Designing a minibinder against a Leptospira ArsR regulator

A phenylalanine near the end of the target's chain offers a binder an aromatic ring at one edge of a largely helical, nonpolar site. The target is an ArsR family transcriptional regulator from Leptospira, possibly a single domain of it. All structures and binding outcomes here come from computation, not measurement.

Target sequence: MAAQKLDIKKTHLDSTIRGLKAVAHPDRLKILLHLSKKEHSVGELVDALGISQSAASQHLSKMKEAGYLGSKKVSNQVFYSIKDAKFKAFAKSLLQIFSR

Starting minibinder, 93 residues: MSMVDKLVAAARKGDVKRAFEAMLNEMDEKEDEAKKKLTKKYTKFFLKQKKRLRKIYEEGSDEELFGNILMAGFFLIFVDIMLKGEFDDFFNN

Predicted starting complex, target first:
């Protein structure tokens, strides 16, 4: 019982650290800050960050695999959003404090 | 050793308290640079977050520590990138 509880806590910490590795990149953090305000298409993020479409798609794929993002297809575009509402609210507060 | 590497080391030992301690030590190390490089608004928020996280470290249950690890880690990554100047254009536009 105690050993299984400790293993579960260790697994949750490992999962949390994997999530942090996914955003330990300037472009991915900028993507999170943009998505904290609203969902965006890949093209909108390409334009906002000034990076290639292949780089943006790679970042978004990695962040989705890490559990930060969900996606949905609307017509012929794919839109990304932050899945966890508490994390979205925290990211939005950072944007508001550090924006003019 | 990067801040993420320090957190990975603590996580491999299953020691949430050591992970928090590593984060607080990192904030202590970055405080003088933050005061020099960041605006008063950013520095005030940095100090407020350090005070909040230290209280959780000193007084918090294991559940409170686990519940704050992701946001604390994300904040530290954000601060590190801010201090490197990677966000100047993002917030000035």
């Amino acid at each position: 019982m105690a050993a299984q509880k400790l293993d579960i806590k260790k697994t949750h910490l490992d999962s949390t650290i994997r999530g942090l590795k996914a955003v330990a990149h300037p472009d991915r953090l900028k993507i999170l800050l943009h998505l904290s305000k609203k969902e965006h298409s890949v093209g909108e993020l390409v334009d906002a960050l000034g990076i290639s479409q292949s780089a943006a798609s790679q970042h978004l794929s990695k962040m989705k695999e890490a559990g930060y993002l969900g996606s949905k297809k609307v017509s012929n575009q794919v839109f990304y959003s932050i899945k966890d509402a508490k994390f979205k609210a925290f990211a939005k507060s950072l944007l508001q404090i550090f924006s003019r | 050793m990067s801040m993420v590497d320090k957190l990975v080391a603590a996580a491999r030992k299953g020691d949430v308290k050591r992970a928090f301690e590593a984060m607080l030590n990192e904030m202590d190390e970055k405080e003088d640079e933050a005061k020099k490089k960041l605006t008063k608004k950013y520095t005030k928020f940095f100090l407020k977050q350090k005070k909040r996280l230290r209280k959780i470290y000193e007084e918090g249950s294991d559940e409170e520590l686990f519940g704050n690890i992701l946001m604390a880690g994300f904040f530290l990554i954000f601060v590190d990138i801010m201090l490197k100047g990677e966000f100047d254009d993002f917030f000035n536009n």

The binder lays its fourth helix across the site, from target Leu13 to that phenylalanine, Phe98, with helices 1, 3 and 5 adding contacts. Each variant is made from the current lead and compared with it, beginning with the starting design.

What happens when G73V adds a branched side chain to binder helix 4?

Prediction: The variant ranks lower. Binder Gly73 only grazes target Leu20, and with valine the complex cannot be modelled reliably. There may be too little room for a side chain here, so the lead keeps glycine.

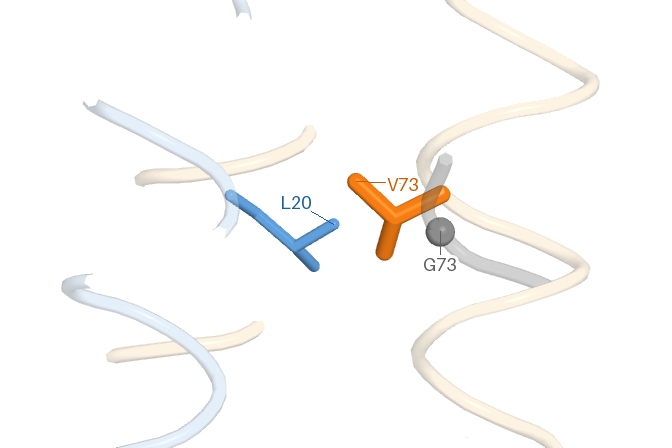
G73V overlaid on the earlier design's pose near target Leu20, with the old residue gray, the new side chain orange and the target blue. Here and below, any dashes link polar atoms that lie close in one sampled model; the text follows the consensus of the predictions, so the two can differ.

How does F75Y, which adds a hydroxyl to a ring on the same helix, affect binding?

Prediction: Predicted affinity is lower. Binder Phe75 rests against target Phe90 and Leu94, while the tyrosine variant has no dependable placement. A hydroxyl is probably costly to bury between these nonpolar neighbors.

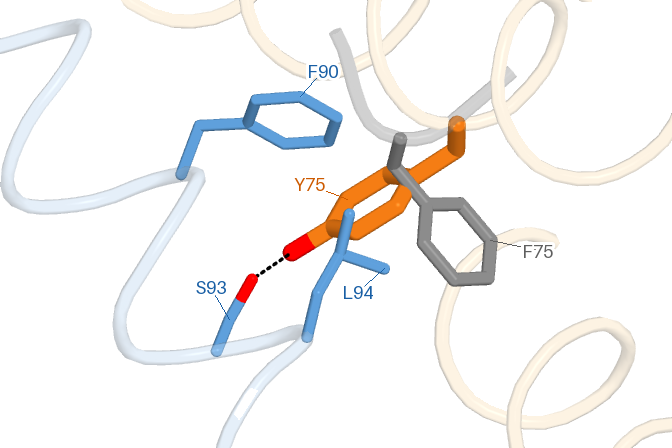
F75Y beside target Phe90, Ser93 and Leu94.

What does F87D do by replacing a ring with an acid in binder helix 5?

Prediction: The edit is predicted to be harmful. Binder Phe87 touches target Leu29, Lys30 and Leu33. Aspartate might seem a partner for the lysine, but no trustworthy pose emerges, and it would likely leave the leucines poorly covered.

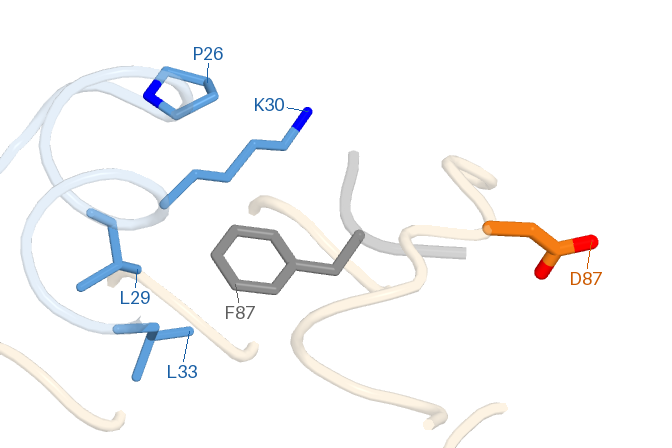
F87D overlaid on the earlier design's pose, with target Pro26, Leu29, Lys30 and Leu33.

How does F74R, with arginine in the middle of helix 4, compare?

Prediction: It is predicted to bind more weakly, leaving the starting design in the lead. Binder Phe74 sits among target Leu29, Leu32, Phe87, Phe90, Ala91 and Leu94. The arginine's contacts are uncertain, but burying a charge in such oily surroundings is a plausible penalty.

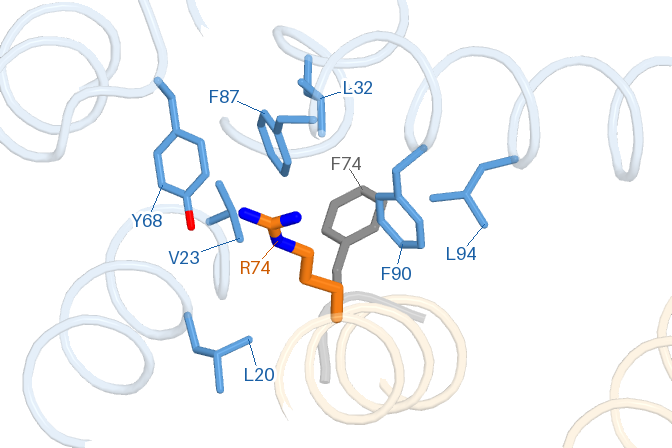
F74R among target Leu20, Val23, Leu32, Tyr68, Phe87, Phe90 and Leu94.

What follows when A11I enlarges a side chain on binder helix 1?

Prediction: The variant is predicted to bind more tightly and becomes the current lead. Binder Ala11 reaches only target Leu13, whereas isoleucine also reaches Ile17, which may explain the gain. Nearby, binder Arg12 meets target Ile17 as binder Leu7 leaves it, though the arginine also comes close to the like charge of target Lys21.

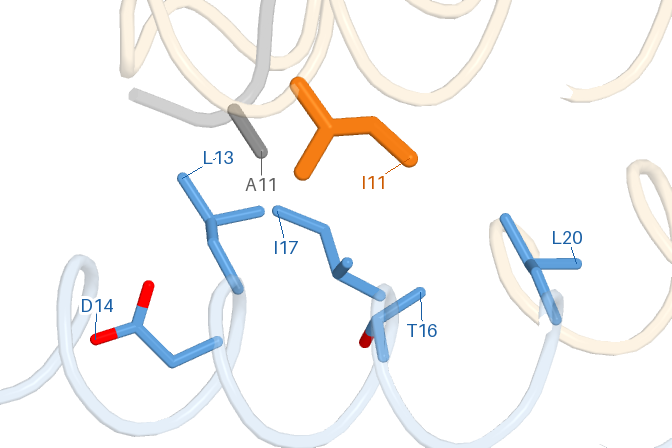
A11I with target Leu13, Thr16, Ile17 and Leu20.

What is the effect of M71D, a short acid in place of methionine on helix 4?

Prediction: Predicted affinity is lower, so methionine stays. Binder Met71 lies against target Lys86 and Phe90, while aspartate holds no lasting contact, even with the lysine. Binder Leu70 also loses target Tyr68, among other shifts. Lost nonpolar packing is the likely cost.

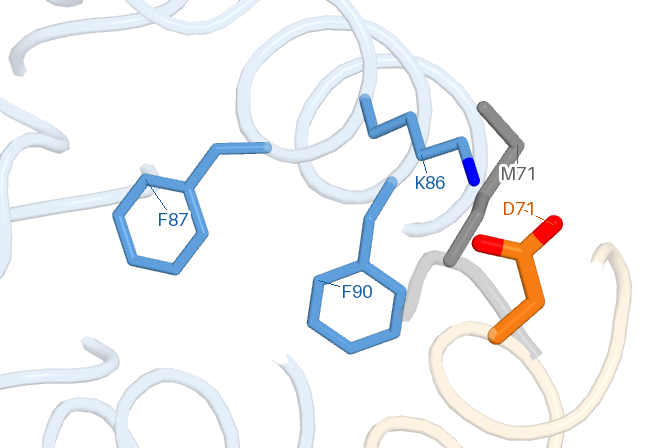
M71D near target Lys86, Phe87 and Phe90.

Does E26F, exchanging an acid for a ring on binder helix 2, change anything?

Prediction: This variant ranks far higher and takes over as the current lead. Neither Glu26 nor Phe26 of the binder touches the target steadily, so direct contacts do not explain it. Elsewhere, binder Leu7, Phe66 and Phe78 gain target Leu20, Ile8 and Leu29 respectively, while other contacts lapse. The ring might act through the binder's internal packing.

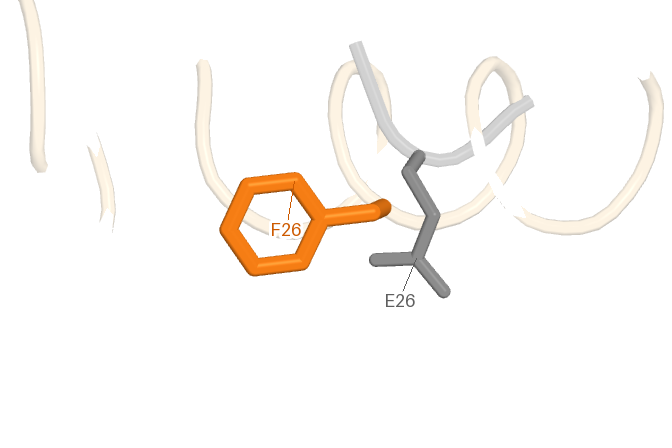
E26F, with no target residue near enough to draw.

What does F87L do by putting a branched hydrocarbon in helix 5?

Prediction: Predicted affinity is higher, and the edit is carried forward. Binder Leu87 keeps the ring's contacts with target Leu29 and Lys30 and trades Leu33 for Pro26, while binder Phe91 picks up target Leu33. Taken with the aspartate variant, this suggests that the position needs nonpolar character but no ring.

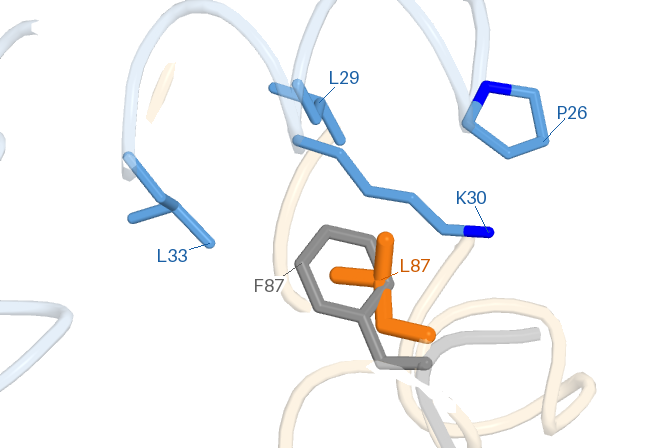
F87L against target Pro26, Leu29, Lys30 and Leu33.

How does I77V, trimming a methyl group from helix 4, fare?

Prediction: It is predicted to bind far more weakly and is set aside. Binder Ile77 spans target Leu20, Val23 and Ala24; valine retains the latter pair but falls short of Leu20. So large a penalty for so small a change suggests a closely fitted spot.

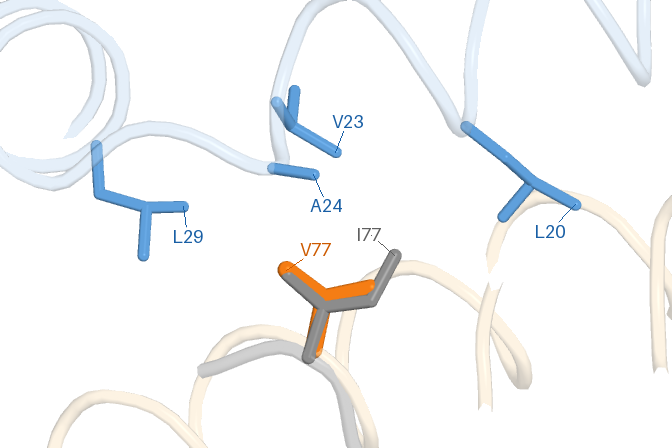
I77V with target Leu20, Val23, Ala24 and Leu29.

What happens when Y42A removes a ring from binder helix 3?

Prediction: The edit is predicted to be helpful and joins the current lead. Binder Tyr42 touches target Ile97 and Phe98. Alanine keeps only Phe98, but binder Phe75 now reaches that ring too. Less bulk may let the end of the target settle against helix 4.

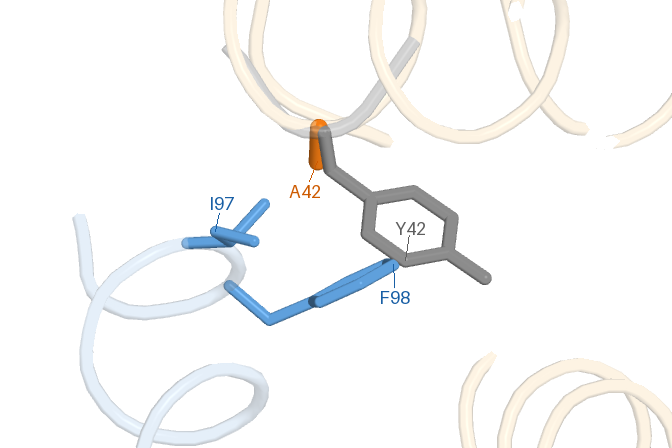
Y42A beside target Ile97 and Phe98.

What comes of G14Q, placing a polar side chain in the loop after helix 1?

Prediction: The ranking is about the same, and the lead keeps glycine. Binder Gly14 just brushes target Leu13, whereas glutamine leans on it and hydrogen bonds to the backbone of target Ile8. The new bond may only repay the cost of displacing water and ordering a flexible side chain.

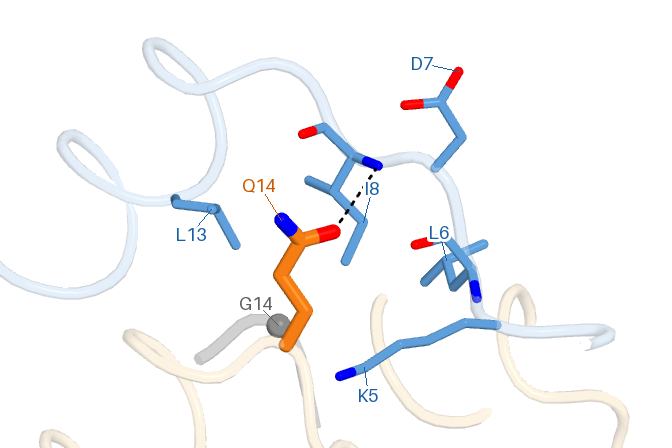
G14Q near target Leu6, Asp7, Ile8 and Leu13.

How does I77W, with a broad aromatic side chain on helix 4, compare?

Prediction: Predicted affinity is far lower, so isoleucine remains. Tryptophan hydrogen bonds to the backbone of target Val23 and touches Ala24, His25 and Leu29, but gives up Leu20. Binder Ile81 also loses target His25 and Pro26. Both valine and tryptophan miss Leu20, which suggests that shape matters more here than bulk.

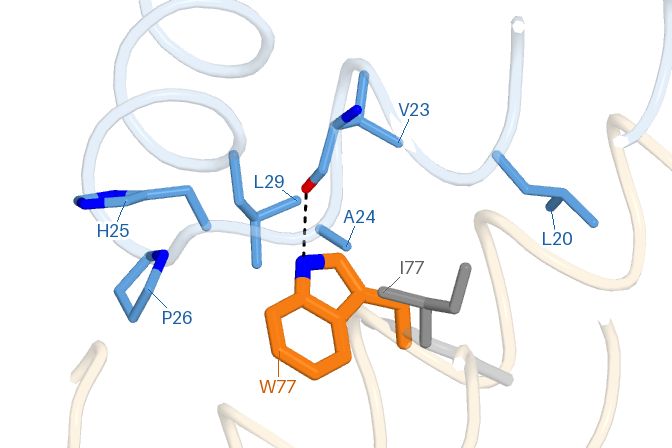
I77W among target Leu20, Val23, Ala24, His25, Pro26 and Leu29.

What does L70I do by moving a side chain's branch point on helix 4?

Prediction: The edit is predicted to be harmless, but it is not kept. Like binder Leu70, isoleucine covers target Gly19 and Leu20, and it adds Thr16. Either hydrocarbon shape seems to suit this surface.

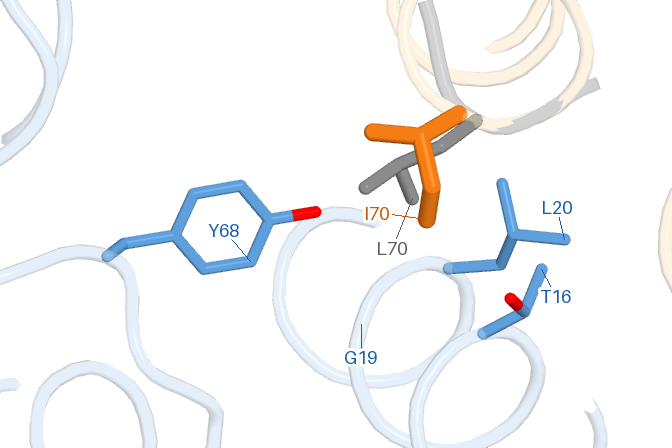
L70I with target Thr16, Gly19, Leu20 and Tyr68.

How does F90Y, adding a hydroxyl on binder helix 5, affect binding?

Prediction: Predicted affinity is essentially unchanged, as is the lead. Both rings contact target Lys30, Leu33, His34 and Leu95. These surroundings are more polar than those of binder Phe75, which may be why a hydroxyl is tolerated here.

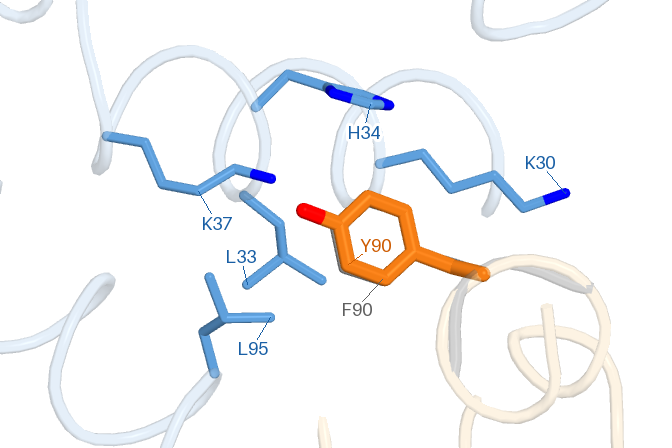
F90Y beside target Lys30, Leu33, His34, Lys37 and Leu95.

What follows when I11L swaps one isomer for another on helix 1?

Prediction: The variant ranks about level, and isoleucine stays. Leucine lets go of target Leu13 but holds Ile17. Since alanine lacks the Ile17 contact, reaching that residue may be the advantage both larger side chains share.

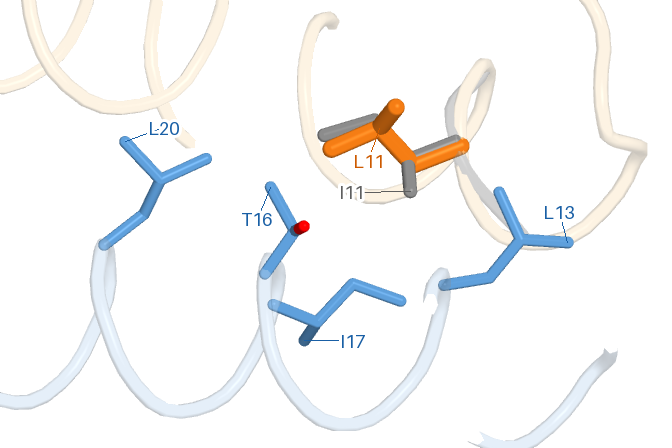
I11L near target Leu13, Thr16, Ile17 and Leu20.

What is the effect of D62N, which removes a charge early in helix 4?

Prediction: The edit is predicted to be neutral and is not adopted. Binder Asp62 forms a salt bridge with target Lys9 in the starting design but has no stable partner in the current lead, so there is probably little to lose. Asparagine touches target Leu6 without evident benefit.

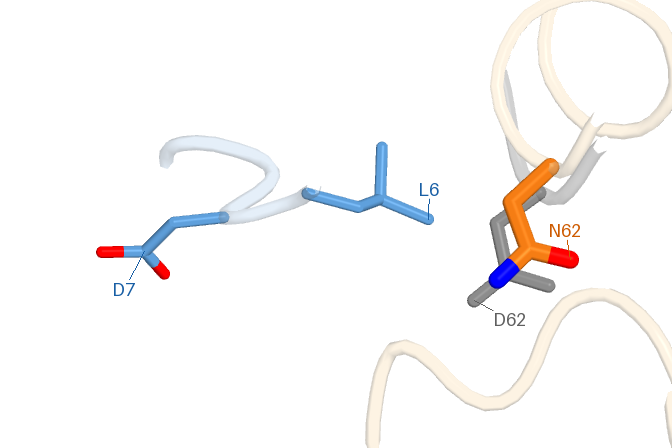
D62N with target Leu6 and Asp7.

How does F74L, leucine in place of a central ring on helix 4, fare?

Prediction: It is predicted to bind about as tightly, and the lead stands. Binder Leu74 keeps target Val23, Phe87 and Phe90, gains Leu20, and loses Leu29, Leu32 and Leu94. Binder Phe78 picks up target Leu29, perhaps compensating.

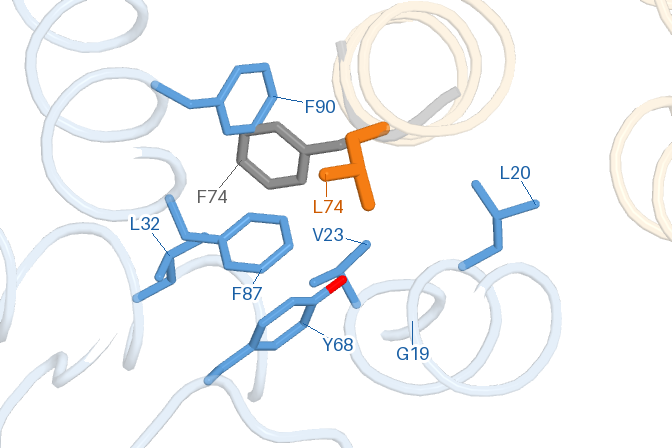
F74L among target Leu20, Val23, Leu32, Phe87 and Phe90.

What happens when F74S puts a small polar residue at that position?

Prediction: Predicted affinity is again about the same, and phenylalanine is retained. Of the ring's target partners, serine keeps only Phe90. Binder Phe78 again gains target Leu29, but the contacts do not really explain why so much packing is dispensable. Arginine's penalty, seen in the starting design, may therefore reflect its charge or length more than the missing ring.

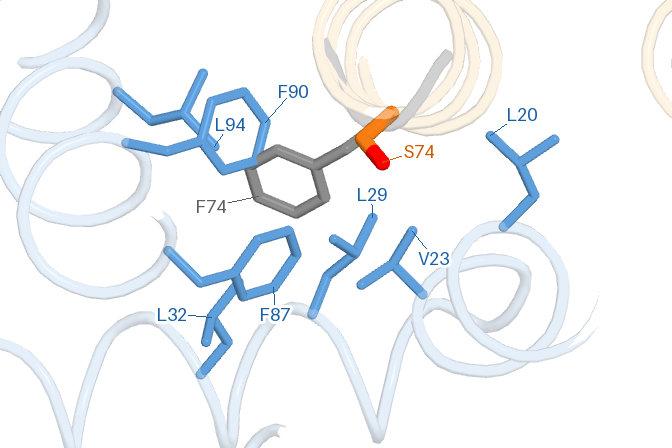
F74S with target Val23, Leu29, Leu32, Phe87, Phe90 and Leu94.

The best design overall carries A11I/E26F/Y42A/F87L. It ranks far higher than the start, and its interface is predicted with confidence.

Final sequence: MSMVDKLVAAIRKGDVKRAFEAMLNFMDEKEDEAKKKLTKKATKFFLKQKKRLRKIYEEGSDEELFGNILMAGFFLIFVDIMLKGELDDFFNN

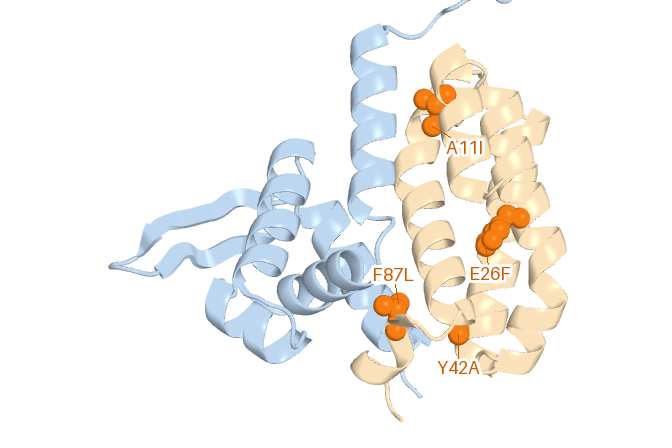
The final complex, with the target pale blue, the binder pale orange and side chains that differ from the start as orange spheres.

The predictions favor a binder whose fourth helix presents a fitted, nonpolar face. That means Ile77 against target Leu20, Val23 and Ala24, Phe75 against target Phe90, Leu94 and Phe98, Met71 against target Lys86, Phe87 and Phe90, and glycine at binder position 73. Around this core, they favor isoleucine or leucine at binder position 11 to reach target Ile17, leucine at 87 beside target Leu29 and Lys30, and a small residue at 42 next to target Phe98. Binder Phe26 is strongly favored despite making no steady contact with the target.

There is predicted latitude at binder positions 14, 62, 70 and 90, and even the heavily contacted position 74 accepts leucine or serine. The changes the predictions advise against in the binder are aspartate at 71 or 87, arginine at 74, a hydroxyl on the ring at 75, valine at 73 and, above all, shrinking Ile77 to valine or enlarging it to tryptophan.